The target is the phage-related baseplate assembly protein from Xanthomonas.

Target sequence: MLVTVQSRKGDGTAPQELLDEVAAVLTDADVRPLTDEVAVQSAQIVPYAIRGRVYTYAGPDSAVVMREALRSLQAYLDEAHRIGRDVPESAIKAKLFADGVQRVELESPAVDIRISRTQAAYCTAIDIVHAGIDE
Starting binder sequence: GLIRLELPNLPLLGNYTLAINITLKDEDDDDKEVEVDILIDVDVDDGKPKVEVDVDVDAPPGIEADVDVEPEVTDDGRLLIDIFIDVEPKQ

Every structure and outcome here is computed, and the verdicts come from predicted interface scores, not measured affinities.

The first candidate carries two mutations, A19→N on the binder's second strand and E35→Q on its third. A19 pairs backbone to backbone with target T4 and rests against I83, while E35 forms a salt bridge with R117. How does the pair compare with the working design, here the starting binder?

Result: it ranks worse, so the working design stays as it is; only a candidate that ranks better replaces it. N19 keeps both of A19's contacts, but Q35 has no lasting contact with the target. Losing the charge that paired with R117 is a likely reason, though polar N19 beside I83 may contribute.

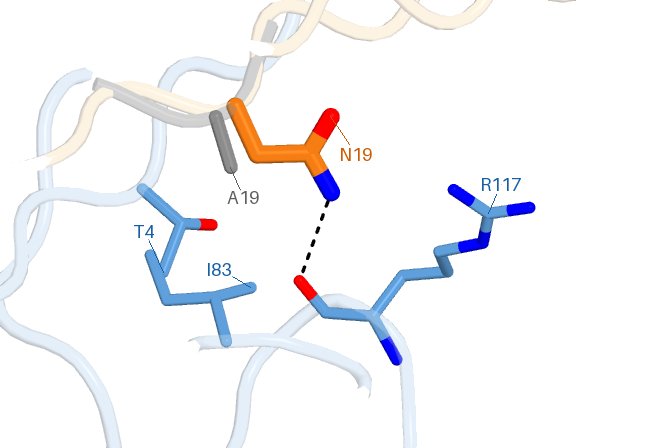
Close-up of A19→N with target residues T4, I83 and R117; the old side chain is gray, the new one orange and the target blue. These views use one predicted model apiece and draw its polar contacts as dashes; the discussion ignores those that don't recur across predictions.

Now take two loop mutations, N9→P and L13→K. N9 only grazes target V25, whereas L13 is packed against E17, L18 and E21. Does the loop accept them?

Result: the combination is predicted to be strongly damaging. Neither new residue can be placed reliably against the target, so there are no new contacts to interpret. K13 gives up a greasy side chain beside L18, and P9 stiffens the backbone; either could be responsible.

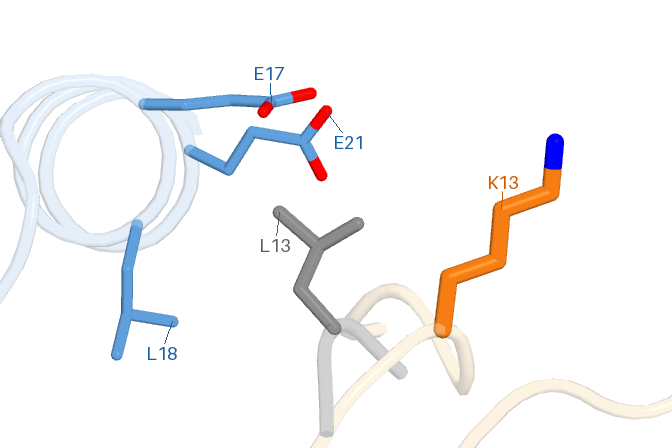
Close-up of L13→K, laid onto the earlier design's pose, with target residues E17, L18 and E21.

A candidate combines P8→K on strand 1, N21→Q on strand 2 and D37→N on strand 3. P8 packs against D28 and A29, N21 pairs with the backbone of L2, and D37 both touches R117 and forms a salt bridge with it. Is giving up that salt bridge affordable?

Result: predicted binding is improved, and all three mutations enter the working design. K8 sits lightly near D28 and D30, Q21 keeps its backbone pairing and also packs on L2, and N37 still touches R117. E35 loses its salt bridge with R117, but the binder's D56 gains one. Lysine near two acidic residues is a plausible benefit, though the three effects can't be separated.

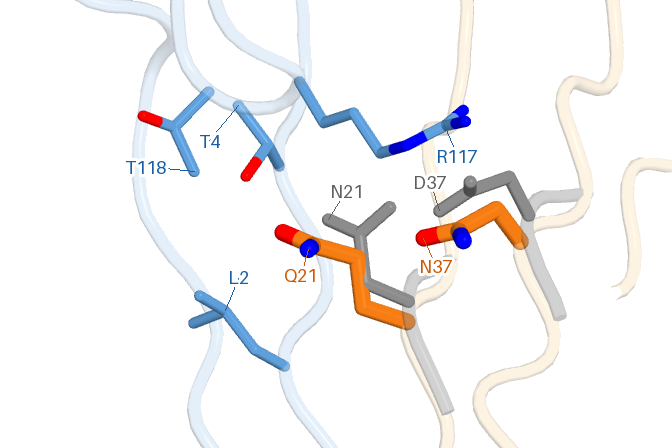
Close-up of N21→Q and D37→N with target residues L2, T4, R117 and T118.

What if strand 2 loses an aromatic ring? Here Y16→Q is joined by D41→E on strand 3. Y16 packs on L18 and its backbone hydrogen-bonds to R8; D41 has a salt bridge with R82.

Result: this candidate ranks far worse. Q16 makes only slight contact with Q6, R8 and L18, and the neighboring loop residues P11 and L13 lose some of their packing. E41 keeps the R82 salt bridge and adds one with R8, so the lost tyrosine ring is the likelier problem.

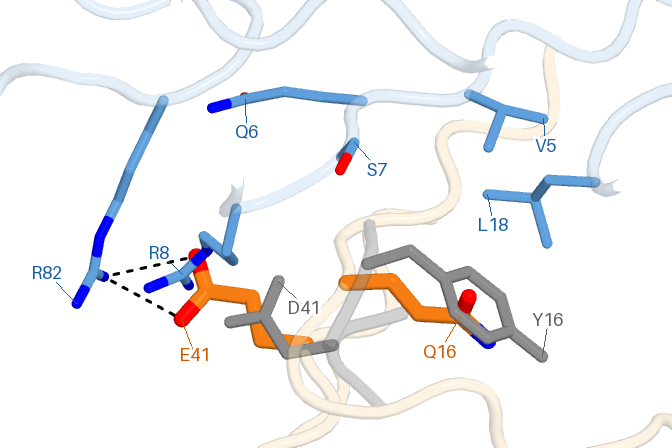
Close-up of Y16→Q and D41→E with target residues V5, Q6, S7, R8, L18 and R82.

Consider E6→M, T17→H and I20→M together. E6 pairs with the backbone of D30 but brings a like charge close to it. T17 pairs with Q6 and packs on I83, and I20 packs on M1 and V3. Does relieving the charge clash at position 6 carry the trio?

Result: no, the trio is predicted to be very harmful. M6 and M20 keep their main contacts, and H17 touches Q6, R8 and R82 and hydrogen-bonds to R8. Yet Y16 and V42 lose their backbone hydrogen bonds to R8. Histidine's bulk may disturb this arginine-rich spot, but the contacts don't settle which mutation is to blame.

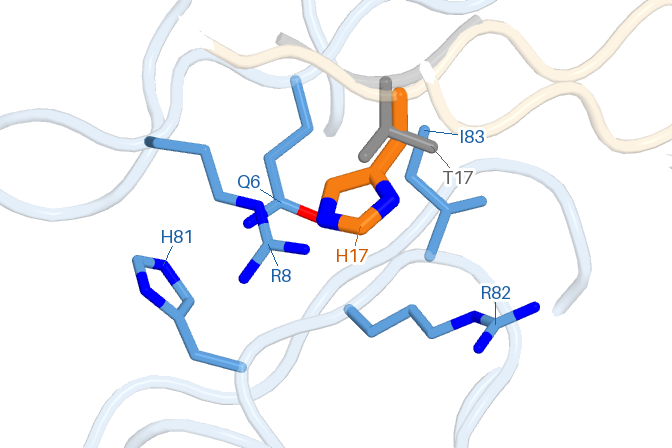
Close-up of T17→H with target residues Q6, R8, H81, R82 and I83.

Strand 2 is changed at three places by A19→R, Q21→Y and I22→V. A19 pairs with T4 and packs on I83, Q21 pairs with and packs on L2, and I22 packs on M1. Would a long, charged residue at 19 gain more than it costs?

Result: the candidate ranks worse. R19 adds contact with R117 and its side chain hydrogen-bonds to that residue's backbone, but two positive charges now sit close together, a probable cost. Y21 keeps the backbone pairing without the packing on L2, while V22 still packs on M1.

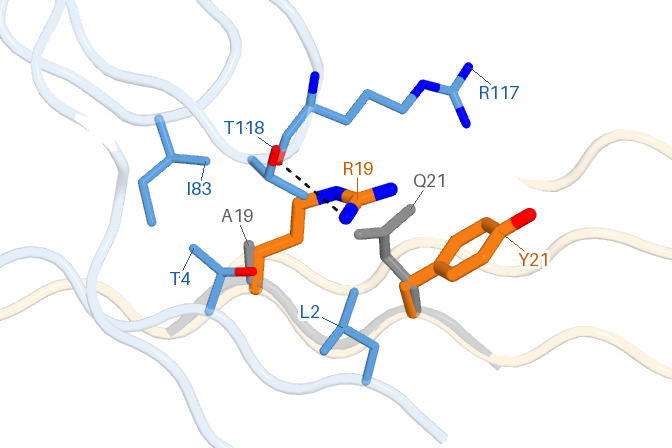
Close-up of A19→R and Q21→Y with target residues L2, T4, I83, R117 and T118.

How much does the exact shape of the greasy residues matter? L2→K, L5→F and I20→V are tried at once. L2 only brushes R32 and P33, L5 packs on M1 and V31, and I20 packs on M1 and V3.

Result: predicted binding is unchanged, so nothing is carried forward. F5 and V20 make the same contacts as before, and K2 has no steady contact. Swapping one hydrophobic side chain for another probably preserves what these two strand positions supply.

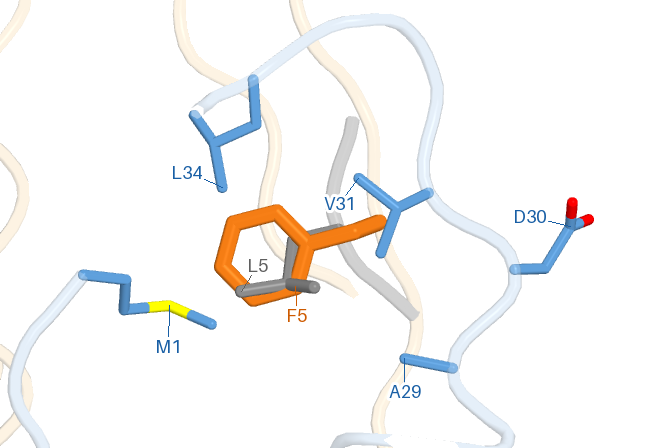
Close-up of L5→F with target residues M1, A29, D30, V31 and L34.

L7→Y and Q21→L come next. L7 makes slight contact with V25, L26 and A29; Q21 pairs with the backbone of L2 and packs on it. Can a larger ring at position 7 fill the space better?

Result: the pair ranks far worse. Y7 does pack on M1, L26 and A29, but L5 loses M1, L39 loses I83, and L21 no longer packs on L2. The bulkier tyrosine may push its neighbors out of place, although Q21→L could share the blame.

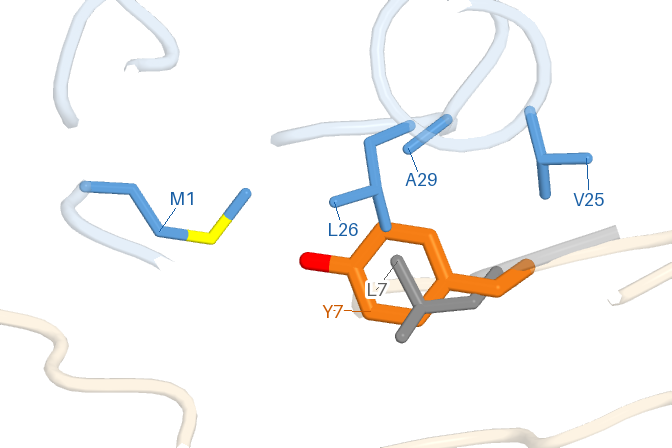
Close-up of L7→Y with target residues M1, V25, L26 and A29.

Proline returns at position 9, this time with L10→I. N9 barely meets V25, and L10 packs on it. Is the loop more forgiving with this partner?

Result: the candidate is again predicted to be strongly damaging. I10 packs on V25 and adds V22, so its own contacts look sound, but P11 loses L18 and V22, and L5 loses M1. N9→P is common to both failed loop candidates, which makes its rigidity the leading suspect without proving it.

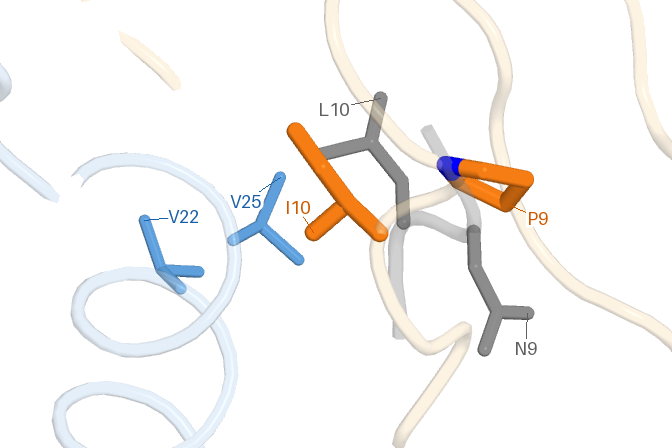
Close-up of L10→I and N9→P with target residues V22 and V25.

E6→P and G14→E are paired. E6 still holds a backbone hydrogen bond with D30 while placing its negative charge nearby, and G14, in the loop before strand 2, has no steady target contact. Is the charge relief worth the hydrogen bond?

Result: predicted binding is improved, and both mutations join the working design. P6 packs on D30 without the backbone bond, and R4 loses its own pairing with R32. In exchange, K8 forms a salt bridge with D30, while E14 packs on K9 and hydrogen-bonds to S7. Better charge matching at both sites fits the gain, though the two aren't tested apart.

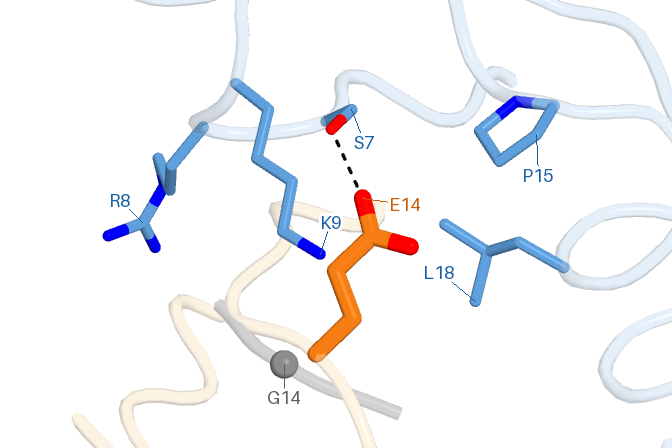
Close-up of G14→E with target residues S7, R8, K9, P15 and L18.

T17→D, D26→V and D41→E form another trio. T17 pairs with Q6, hydrogen-bonds to R8 and packs on I83. D26 touches nothing steadily, and D41 has salt bridges with R8 and R82. Does more negative charge near the arginines help?

Result: it ranks far worse, and the binder's modelled pose shifts. D17 now pairs with R8 and loses Q6 and I83; E41 keeps both salt bridges. V26 remains without steady contact. An acid is a poor replacement for threonine's contact with I83, a possible reason given the losses at 17.

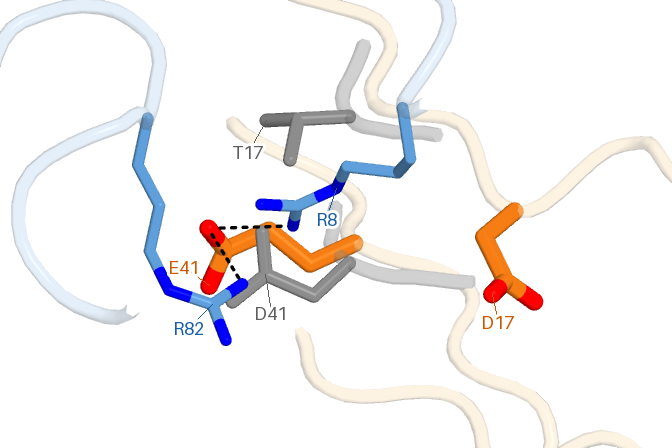
Close-up of T17→D and D41→E, with the old binder laid onto the new pose, and target residues R8 and R82.

What do I3→W, L5→E and A19→Y do together? I3 and L5 both pack on L34, while A19 pairs with T4 and lies against I83.

Result: the candidate ranks worse. W3 still packs on L34, E5 touches M1 and L34, and Y19 adds R117 to A19's contacts. However, K8 loses its salt bridge with D30. A charged E5 among hydrophobic residues is a likely weakness, but the trio doesn't isolate it.

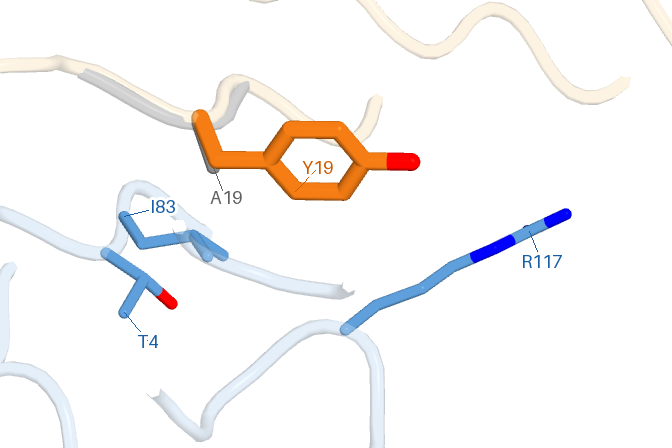
Close-up of A19→Y with target residues T4, I83 and R117.

E14→D shortens an acid, and L39→K replaces a greasy residue on strand 3. E14 hydrogen-bonds to S7 and packs on K9; L39 packs on R82 and I83. Which matters more, charge or grease?

Result: the pair is predicted to be damaging. D14 is left with a faint contact to K9, and K39 hydrogen-bonds through its side chain to the backbone of I83 but brings its positive charge near R85. That repulsion, with the lost hydrophobic packing, may explain the drop, although D14 could contribute.

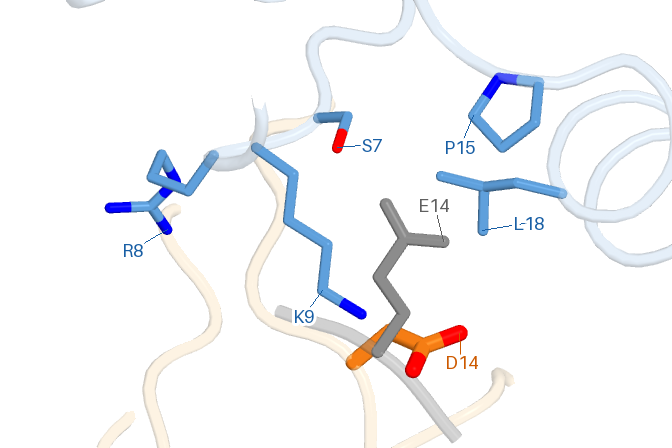
Close-up of E14→D with target residues S7, R8, K9, P15 and L18.

I3→N, N15→D and D41→E are combined. I3 packs on L34, N15 pairs with and packs on R8, and D41 has salt bridges with R8 and R82. Are these positions strict?

Result: the mutations are predicted to be tolerated, with no real change in rank. N3 and D15 retain their predecessors' contacts, E41 keeps only the R82 salt bridge, and L5 gains M1 and V31. Keeping an acid at 41 probably preserves enough of the charge pairing.

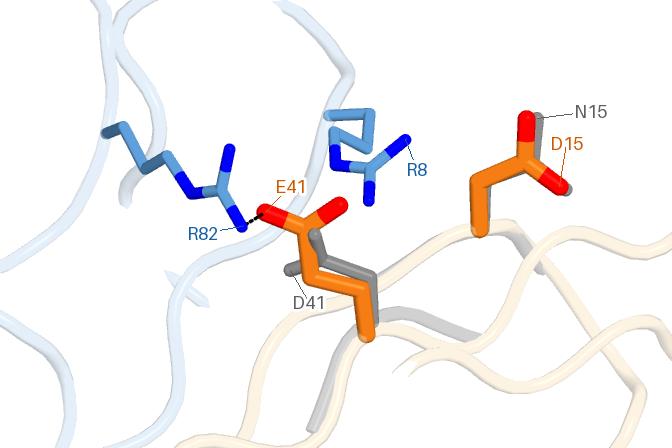
Close-up of D41→E and N15→D with target residues R8 and R82.

E14→D is tried again, now beside L24→Q and D54→N. E14 holds S7 and K9, L24 packs on L34, and D54 has no steady target contact. Does a different company change the verdict on D14?

Result: this candidate is predicted to be harmless. D14 keeps both contacts and gains a salt bridge with K9, Q24 loses L34, and N54 remains without contact. An acid of either length seems to suit K9, which shifts suspicion for the earlier loss toward L39→K.

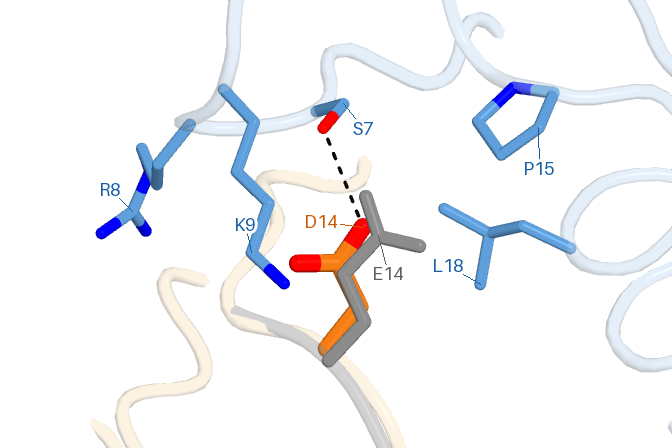
Close-up of E14→D with target residues S7, R8, K9, P15 and L18.

Two conservative changes on strand 3 are D41→E and V42→I. D41 bridges R8 and R82, and V42 lightly touches R8. Does one extra carbon in each side chain matter?

Result: predicted binding is unchanged. E41 holds R82 but not R8, I42 gains a backbone hydrogen bond to R8, and L5 also reaches V31. Charge at 41 and hydrophobic character at 42 are both conserved, which fits the neutral outcome.

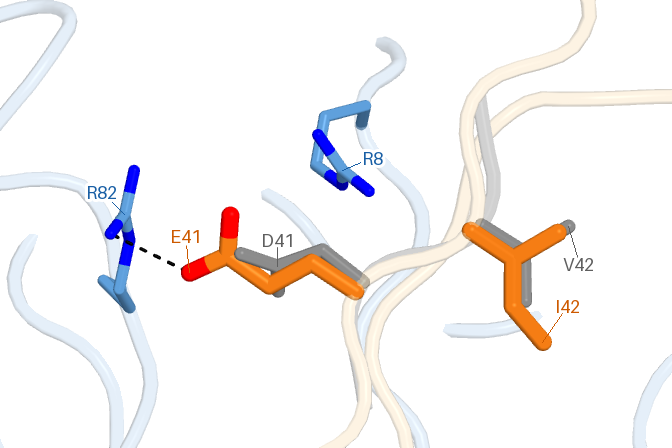
Close-up of D41→E and V42→I with target residues R8 and R82.

P11→I and I20→V both swap hydrophobic residues. P11 packs on L18, E21 and V22, and I20 on M1 and V3. Is isoleucine a fair stand-in for the loop proline?

Result: the pair ranks far worse. V20 keeps both contacts and was tolerated in an earlier trio, so P11→I is the chief suspect. I11 has no steady target contact, and K8 loses its salt bridge with D30. Proline's rigidity may help hold this loop in place.

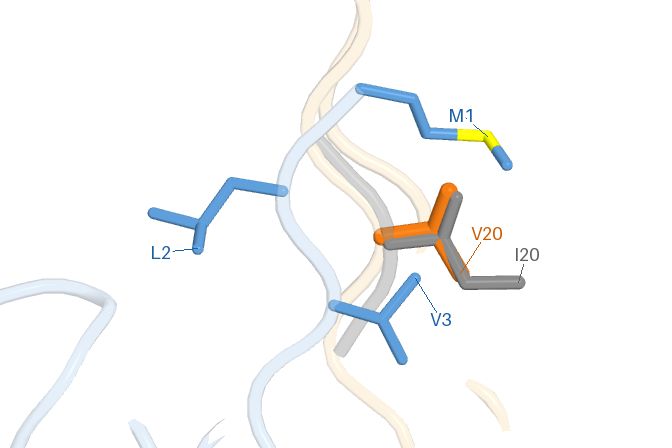
Close-up of I20→V with target residues M1, L2 and V3.

P6→I and I22→T are tried on strands 1 and 2. P6 packs on D30, and I22 packs on M1 and L34. Is proline itself needed at 6?

Result: apparently not, since the candidate ranks about level with the working design. I6 keeps D30 and regains the backbone hydrogen bond, while T22 keeps M1 but loses L34, as do I3 and L5. An uncharged residue at 6 avoids repelling D30, a plausible reason for the tolerance.

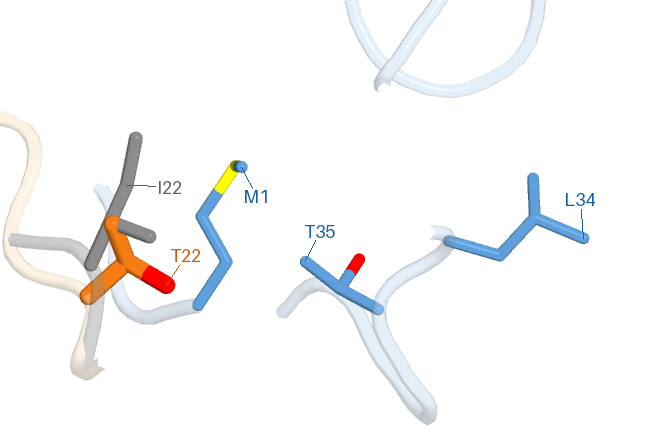
Close-up of I22→T with target residues M1, L34 and T35.

A19→I, Q21→F and D54→Y make a bulkier trio. A19 pairs with T4 and packs on I83, Q21 pairs with L2 and packs on L2 and R117, and D54 lacks steady contact. Does added grease strengthen strand 2?

Result: the candidate ranks worse. I19 keeps A19's contacts, F21 loses its packing on L2, and Y54 barely reaches R82. L13, Y16 and L18 gain packing, but T17 and L39 lose I83, and D56 loses its salt bridge with R117. Extra bulk may disturb neighboring contacts.

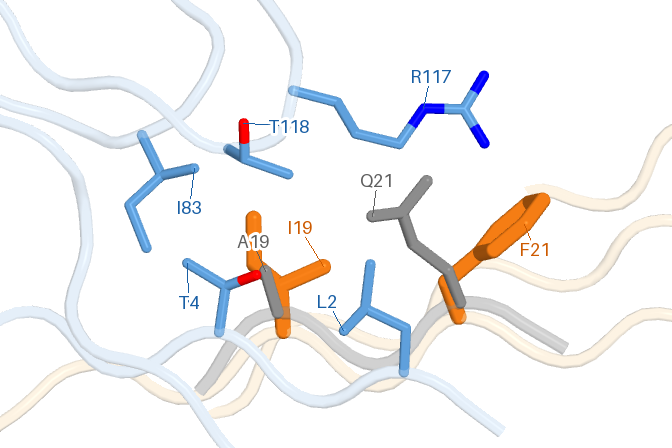
Close-up of A19→I and Q21→F with target residues L2, T4, I83, R117 and T118.

The best design overall is the working design with P8→K, N21→Q, D37→N, E6→P and G14→E, and it ranks better than the starting binder.

Final binder sequence: GLIRLPLKNLPLLENYTLAIQITLKDEDDDDKEVEVNILIDVDVDDGKPKVEVDVDVDAPPGIEADVDVEPEVTDDGRLLIDIFIDVEPKQ

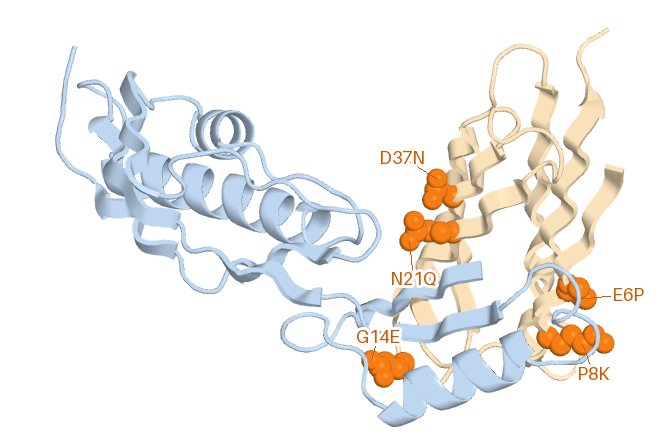
The whole final complex, target pale blue and binder pale orange, with the side chains that differ from the start as orange spheres.

For this target, the predictions favor a binder whose second strand pairs with the target's first: positions 17, 19 and 21 meet Q6, T4 and L2. Small A19 is the safest choice there, since asparagine, arginine, tyrosine and isoleucine all appear in weaker candidates, though never alone. Q21 likewise outranks combinations with tyrosine, leucine or phenylalanine, and T17 those with histidine or aspartate. Y16 and P11 seem to anchor the binder near L18, and proline at 9 is best avoided. Positions 5 and 20 need hydrophobic side chains, with some freedom of shape, and L39 looks better greasy than positively charged. Charge should complement the target: lysine at 8 facing D30, an acid at 14 near K9, and an acid at 41 for R82 and, in the final design, R8. An acid at 6, beside D30, is better avoided. Because mutations were always combined, these remain leanings, not proofs.